Researcher: The target is the ribonuclease P protein component from Peptostreptococcaceae.

Target sequence: MDFEMLKKDKEFKYLYSRGKSFANKKLVMYYTYTKSDVPKIGISVSKKVGKAITRNYLRRIIKENLRNRQDLKKNINMIIIVRVGADDLDYRSMGKSLSHLFNKCKLTVNNKGDE

Starting nanobody, numbered sequentially along the chain: EVQLVESGGGLVQPGGSLRLSCAASGRSFSANAVAWYRQAPGKGRELVAGISVIDITSYADSVKGRFTISRDNAKNTLYLQMNSLRPEDTAVYYCVASRTQTYRGGLPELEGDKYWGQGTLVTVSS

Here is the predicted structure of the unmutated complex.
Amino acid sequence: MDFEMLKKDKEFKYLYSRGKSFANKKLVMYYTYTKSDVPKIGISVSKKVGKAITRNYLRRIIKENLRNRQDLKKNINMIIIVRVGADDLDYRSMGKSLSHLFNKCKLTVNNKGDE
Amino acid sequence: EVQLVESGGGLVQPGGSLRLSCAASGRSFSANAVAWYRQAPGKGRELVAGISVIDITSYADSVKGRFTISRDNAKNTLYLQMNSLRPEDTAVYYCVASRTQTYRGGLPELEGDKYWGQGTLVTVSS
């Protein structure tokens, strides 16, 4: 899907302080609904997760997973935080972990039930 | 699944201090936001203090500067240091964990599937 990167410090602060959050084993998500039809996505990978090469790889596979799916609501801003101990994720397992977040938080279009 | 057991409650005079502990068992204590809630006689449960899964702390206005929340993930334990206690602090105190938080009423409340301890009674009386 098309999305913009969350870049402004005020937008990160708003999501951390006022956004709804959900955590699974590998990831934490903060999110809020917006009036825009273009999602803004922030990605946070702390130095505790791994070396710069690993952190950049994790950021890249999150972005690719989001670009390669079409089933997310567009009126959301979110931050995806990679937890310590999640440095073993690859493209496929990242996709599964992201889907778990989105399904639990009902961020998929049509709630992915039967139409 | 998380099981929570509180301890450290008791009777204390106004101005006194208590330290509550909450021992957690089960998987992935560090995967949860954790909080202390309290329920005074005849009242609803209210958030006292919380720690997010990324270690952001929050406090109800009524306890700011007097109470300190902390956790030790290696020991799977949550603490509440309560200083300068007042009769209004008399309540059953609950340790609570959840994977979900939402901002409500000026505080990041725990939501979703919550795991509650049994509670520990704190009585502040002359």
């Amino acid at each position: 899907m098309d999305f913009e990167m969350l870049k402004k410090d005020k937008e990160f602060k708003y999501l951390y302080s006022r956004g709804k959050s959900f955590a699974n084993k590998k990831l934490v998500m903060y999110y809020t609904y917006t009036k825009s039809d273009v999602p803004k996505i922030g990605i946070s990978v702390s130095k505790k997760v791994g070396k710069a090469i690993t952190r950049n790889y994790l950021r890249r596979i999150i972005k690719e997973n989001l670009r390669n799916r079409q089933d997310l609501k567009k009126n959301i801003n979110m931050i995806i935080i990679v937890r310590v101990g999640a440095d073993d994720l690859d493209y496929r397992s990242m996709g599964k972990s992201l889907s778990h977040l989105f399904n639990k938080c009902k961020l998929t279009v049509n709630n992915k039930g039967d139409e | 699944e998380v099981q929570l057991v509180e301890s450290g409650g008791g009777l204390v005079q106004p101005g006194g201090s208590l330290r509550l502990s909450c021992a957690a068992s089960g998987r992935s204590f560090s995967a949860n936001a954790v909080a202390w809630y309290r329920q005074a006689p005849g009242k609803g449960r209210e958030l006292v203090a919380g720690i997010s899964v990324i270690d952001i702390t929050s406090y109800a206005d009524s306890v700011k500067g007097r109470f300190t929340i902390s956790r030790d993930n290696a020991k799977n334990t949550l603490y509440l240091q309560m200083n300068s206690l007042r009769p209004e602090d008399t309540a059953v105190y609950y340790c609570v964990a959840s994977r979900t938080q939402t901002y409500r009423g000026g505080l990041p409340e725990l939501e979703g599937d919550k795991y509650w301890g049994q509670g520990t009674l704190v009585t502040v009386s002359s």

Modeller: Every structure and effect on binding here is a computed prediction, presumably a reasonable guess, and none is a measurement.

Researcher: Does R99L+Q101H make a stronger binder, a weaker one, or no difference?

Modeller: A far weaker one, by prediction. In the nanobody's CDR3 loop, Arg99 rests against target Phe22 and hydrogen-bonds to target Ala23, while Gln101 pairs backbones with target Ser21. The variant has no reliable placement, so neither substitution can be singled out, and the starting design stays.

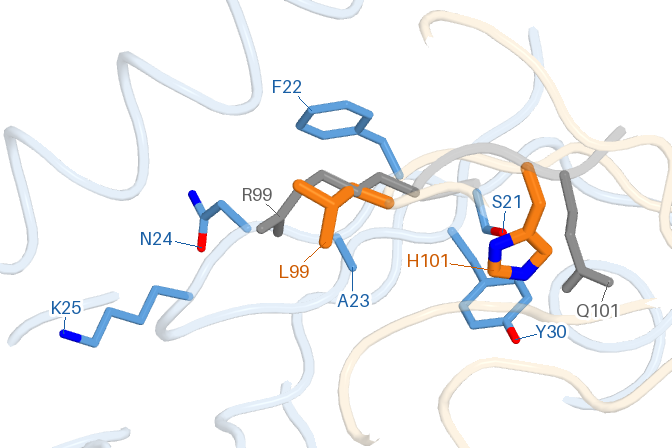
R99L+Q101H is overlaid on the earlier pose, with old side chains gray, new ones orange, and target residues, including Ser21, Phe22 and Ala23, blue. The close-ups each come from a single predicted structure, whose polar contacts are dashed; the text counts only contacts that most of the models share.

Researcher: True or false: S52G+Q101K would outperform the starting design.

Modeller: False, it is predicted to underperform badly. Ser52 in CDR2 only grazes target Tyr30. Glycine may loosen that loop, and lysine at 101 brings positive charge toward an already basic target. Either could explain why no convincing complex emerges.

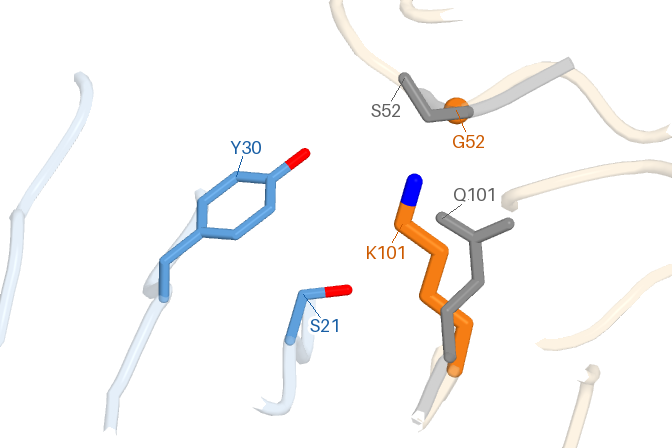
S52G+Q101K is shown with target Ser21 and Tyr30.

Researcher: Does A31L+T100Y weaken binding?

Modeller: No, it strengthens predicted binding. Ala31 in CDR1 and Thr100 in CDR3 hardly reach the target, whereas Leu31 lies against target Lys25 and Tyr100 against target Phe22. The larger side chains plausibly bury more surface, though their contributions can't be separated. Binder Thr102 also gains a hydrogen bond to target Lys20, while the Arg99 side chain loses its bond to target Ala23. Both substitutions carry forward.

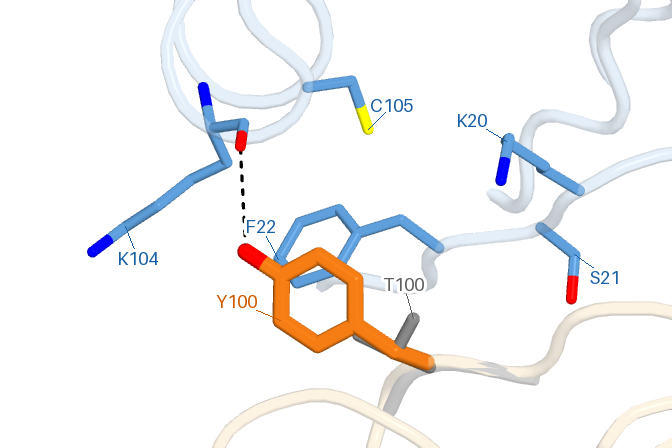
T100Y is shown with target Lys20, Ser21, Phe22 and Lys104.

Researcher: Does adding R99M+Q101N enhance binding?

Modeller: No, it sharply reduces modelled binding and is dropped. Arg99 and Gln101 hold the backbone of a target strand at Ala23 and Ser21. Methionine and asparagine could in principle keep those backbone bonds, so the contacts alone don't explain why the variant finds no clear position.

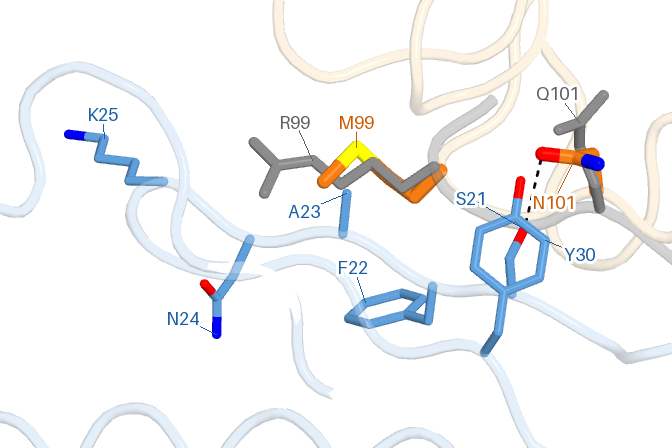
R99M+Q101N is shown with target Ser21, Phe22 and Ala23.

Researcher: Does R99T+Q101F raise, lower or preserve binding?

Modeller: It greatly lowers predicted binding, leaving no dependable complex. Threonine may be too short to cover target Phe22 as Arg99 does, and phenylalanine may be too bulky beside target Ser21. Neither is kept.

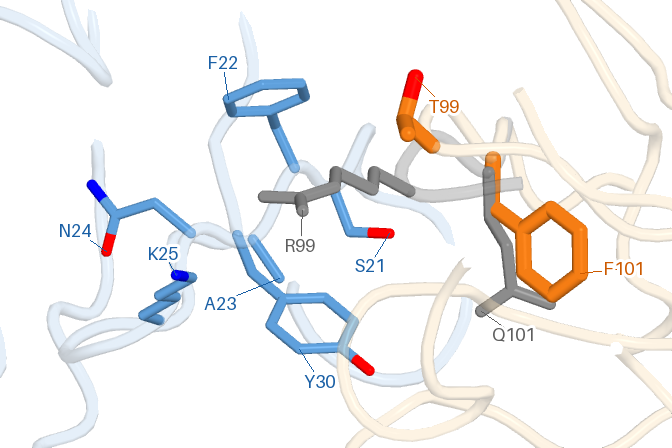
R99T+Q101F appears beside target Ser21, Phe22 and Tyr30.

Researcher: Does Y100E+Q101T strengthen or weaken the complex?

Modeller: It is expected to weaken it severely. Glutamate puts a charge where Tyr100 offers a ring to target Phe22, probably a poor trade against a nonpolar side chain. But Gln101 changes too, and the variant's placement is uncertain, so the cause stays open.

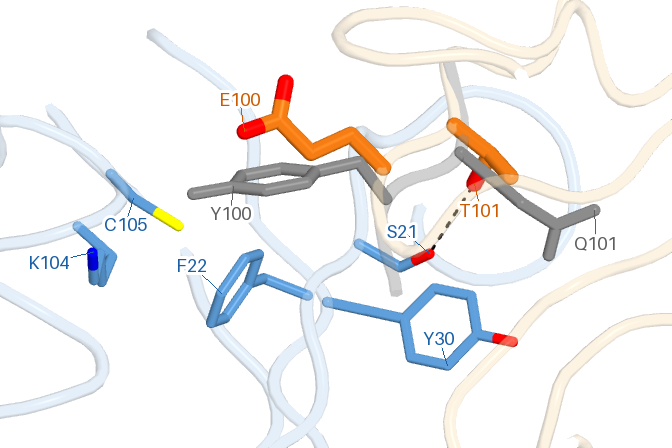
Y100E+Q101T is shown with target Ser21, Phe22 and Lys104.

Researcher: Where does I54Y+Y100L belong: stronger binder, weaker binder, or no change?

Modeller: Much weaker, as computed, with no trustworthy arrangement. Ile54 in CDR2 nestles among target Tyr16, Tyr30 and Ile81, a hydrophobic patch that tyrosine might overfill. Leucine at 100 also removes the ring facing target Phe22. The A31L+T100Y design remains the best design so far.

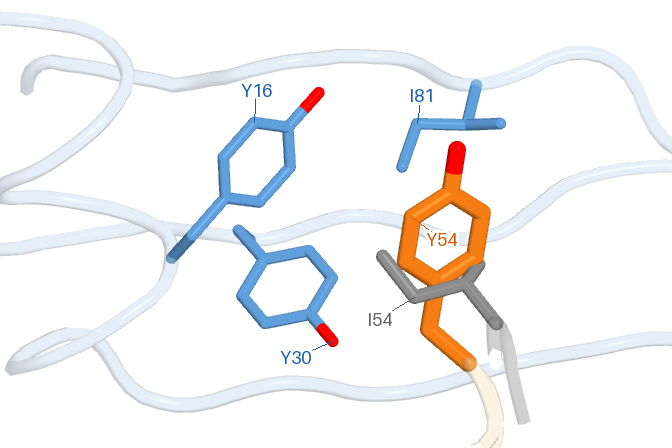
I54Y is shown with target Tyr16, Tyr30 and Ile81.

Researcher: True or false: L31Y+Y103Q would outperform that design.

Modeller: False, it is predicted to fall far short, and no clear complex forms. Tyr103 in CDR3 leans on target Arg18 and hydrogen-bonds to it. Glutamine can form hydrogen bonds but lacks that broad, flat surface. Enlarging Leu31 beside target Lys25 may also cost something.

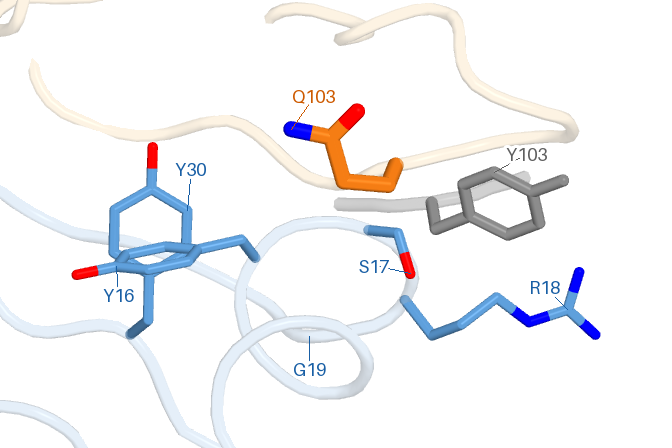
Y103Q is shown with target Ser17, Arg18 and Gly19.

Researcher: Does L31A+Q101A weaken binding?

Modeller: No, it greatly strengthens predicted binding, and this becomes the best design so far. Position 31 returns to alanine and gives up target Lys25, while Ala101 keeps the backbone bond to target Ser21. Binder Ser30 gains a hydrogen bond to target Arg83, Val53 shifts from target Ala23 to Tyr30, and Thr102 settles against target Lys20. Binder Tyr103 loses its hydrogen bond to target Arg18. A small residue at 101 may let the loop seat better, though this step doesn't isolate it.

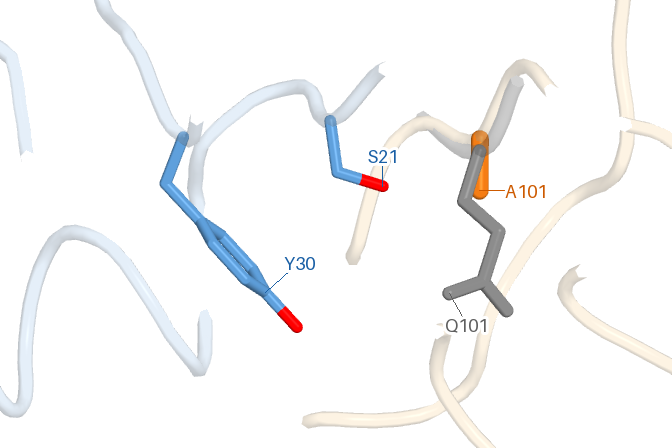
Q101A is shown with target Ser21 and Tyr30.

Researcher: Does I54W+Y103A enhance binding?

Modeller: No, computed binding drops steeply, with no credible placement. In the best design so far, Tyr103 lies against target Ser17, Arg18, Ser21 and Tyr30, hydrogen-bonds to that Ser21, and pairs backbones with target Gly19. Alanine removes the ring, while tryptophan at 54 may crowd target Tyr16 and Tyr30.

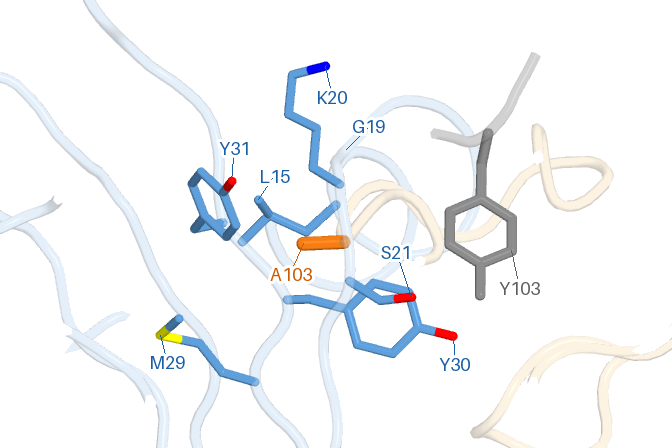
Y103A is overlaid on the earlier pose near target Gly19, Ser21 and Tyr30.

Researcher: Does Y103L+G105I raise, lower or preserve binding?

Modeller: It lowers it drastically in the prediction, and the complex is unresolved. Leucine lacks Tyr103's ring and the hydroxyl for bonding to target Ser21. Gly105 in CDR3 makes a backbone bond with target Ser17, which a branched isoleucine might disturb. Neither is carried forward.

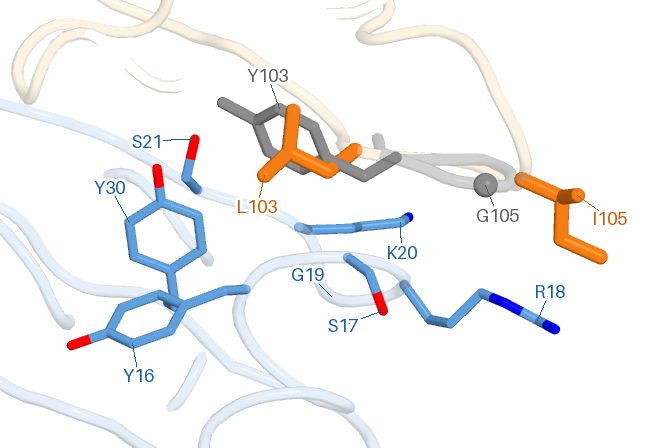
Y103L+G105I is shown with target Ser17, Arg18, Ser21 and Tyr30.

Researcher: Does I54V+Y103V strengthen or weaken the complex?

Modeller: It weakens the modelled complex so much that no reliable structure remains. Both side chains shrink, and both originals touch target Tyr30. The valines presumably leave that patch poorly covered, despite being hydrophobic.

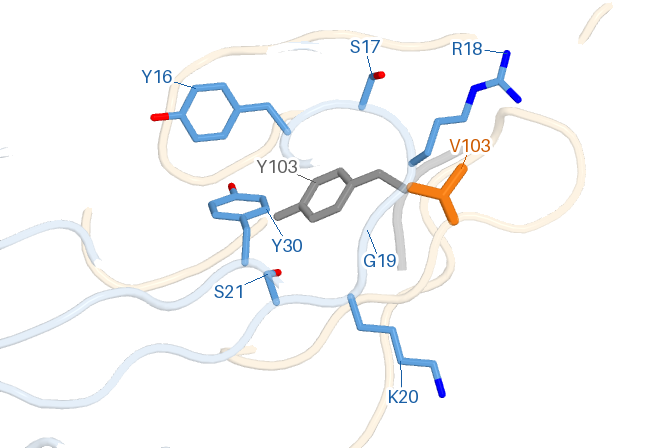
Y103V is shown with target Arg18, Ser21 and Tyr30.

Researcher: Is S52Y+G106I a stronger binder, a weaker one, or unchanged?

Modeller: A far weaker one, by prediction, with no settled position. Ser52 just brushes target Tyr30, but a slight contact needn't mean there is room for a ring. Gly106 in CDR3 bonds to the backbone of target Ser17, perhaps in a shape that isoleucine adopts poorly.

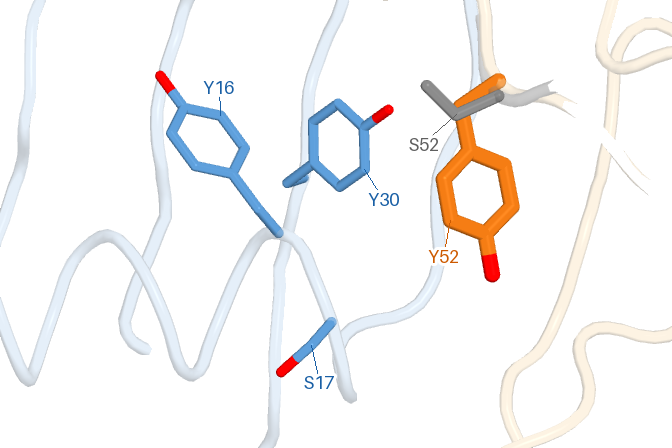
S52Y is shown with target Tyr16, Ser17 and Tyr30.

Researcher: True or false: Y100L+G105Q would outperform the best design so far.

Modeller: False, the two are predicted to roughly tie, so neither substitution is adopted. Leu100 covers target Phe22 as tyrosine does, and Gln105 retains the backbone bond to target Ser17. Apparently 100 needn't be aromatic, nor 105 glycine. That points toward I54Y in the earlier I54Y+Y100L loss, although the surrounding design differs.

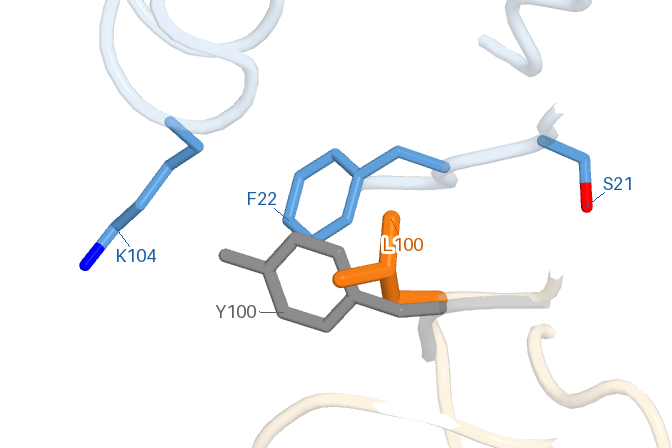
Y100L is shown with target Ser21, Phe22 and Lys104.

Researcher: Does R99L+A101L weaken binding?

Modeller: Yes, predicted binding falls heavily, and the variant can't be placed with confidence. Leucine may not reproduce Arg99's long reach across target Phe22, and at 101 it adds bulk where the backbone lies close to target Ser21.

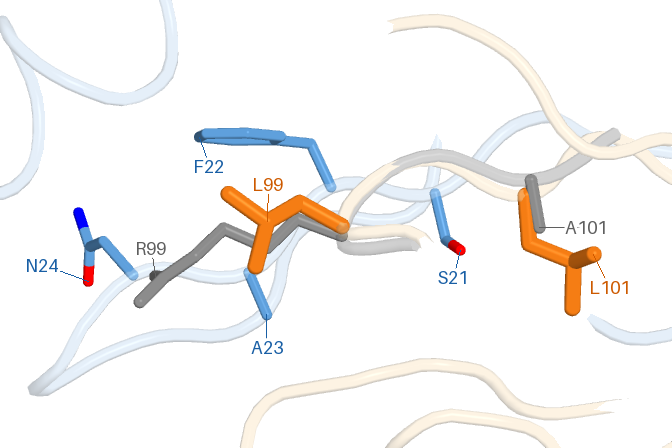
R99L+A101L is overlaid on the earlier pose beside target Ser21, Phe22 and Ala23.

Researcher: Does A101D+E111Q enhance binding?

Modeller: No, it is expected to reduce binding greatly, with no convincing complex. Glu111 in CDR3 forms a salt bridge with target Lys20, which neutral glutamine cannot do. Aspartate at 101 may also bury a charge beside target Ser21. Either could be responsible.

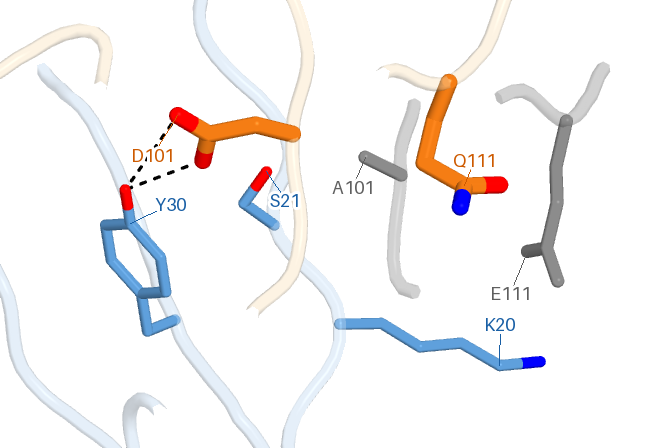
A101D+E111Q is shown with target Lys20, Ser21 and Tyr30.

Researcher: Does A101T+G106Q raise, lower or preserve binding?

Modeller: It lowers predicted binding and is set aside. Thr101 keeps the backbone bond to target Ser21 and adds a hydrogen bond there, but Gln106 loses glycine's hold on target Ser17. Binder Val53 moves from target Tyr30 to Ala23 and Arg83, and binder Thr102 and Tyr103 no longer rest against target Lys20 and Ser17, respectively. The extra hydrogen bond apparently can't offset that rearrangement.

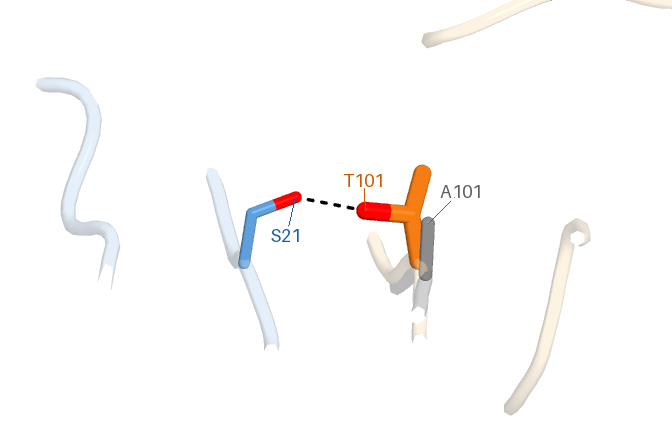
A101T is shown with target Ser21.

Researcher: Which design is best overall?

Modeller: The one made by L31A+Q101A, which differs from the start only by T100Y+Q101A. It is predicted to bind far better than the start, with moderate confidence in its interface.

Final sequence: EVQLVESGGGLVQPGGSLRLSCAASGRSFSANAVAWYRQAPGKGRELVAGISVIDITSYADSVKGRFTISRDNAKNTLYLQMNSLRPEDTAVYYCVASRYATYRGGLPELEGDKYWGQGTLVTVSS

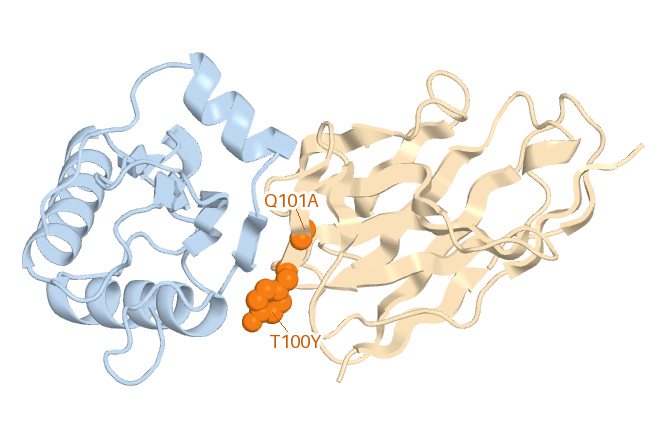
The final complex shows the target in pale blue, the binder in pale orange, and the side chains changed by T100Y+Q101A as orange spheres.

Researcher: What does this target want from a binder?

Modeller: The predictions favor a CDR3 that follows target residues 17 to 22, with backbone bonds from binder 101 to Ser21, 103 to Gly19, and 105 and 106 to Ser17. They favor a small alanine at 101, tyrosine at 103, and Arg99 plus tyrosine or leucine at 100 against target Phe22. Binder Thr102 and an acidic Glu111 engage target Lys20. Outside CDR3, the aliphatic Val53 and Ile54 cover target Tyr16, Val28 and Tyr30, and Ser30 hydrogen-bonds to target Arg83.

Since the substitutions come in pairs, each preference is an inference. Position 105 appears to tolerate glutamine, but the predictions argue against replacing Arg99, Tyr103, Ser52 or Gly106, resizing Ile54, neutralizing Glu111, or placing an acid at 100 or bulk or charge at 101.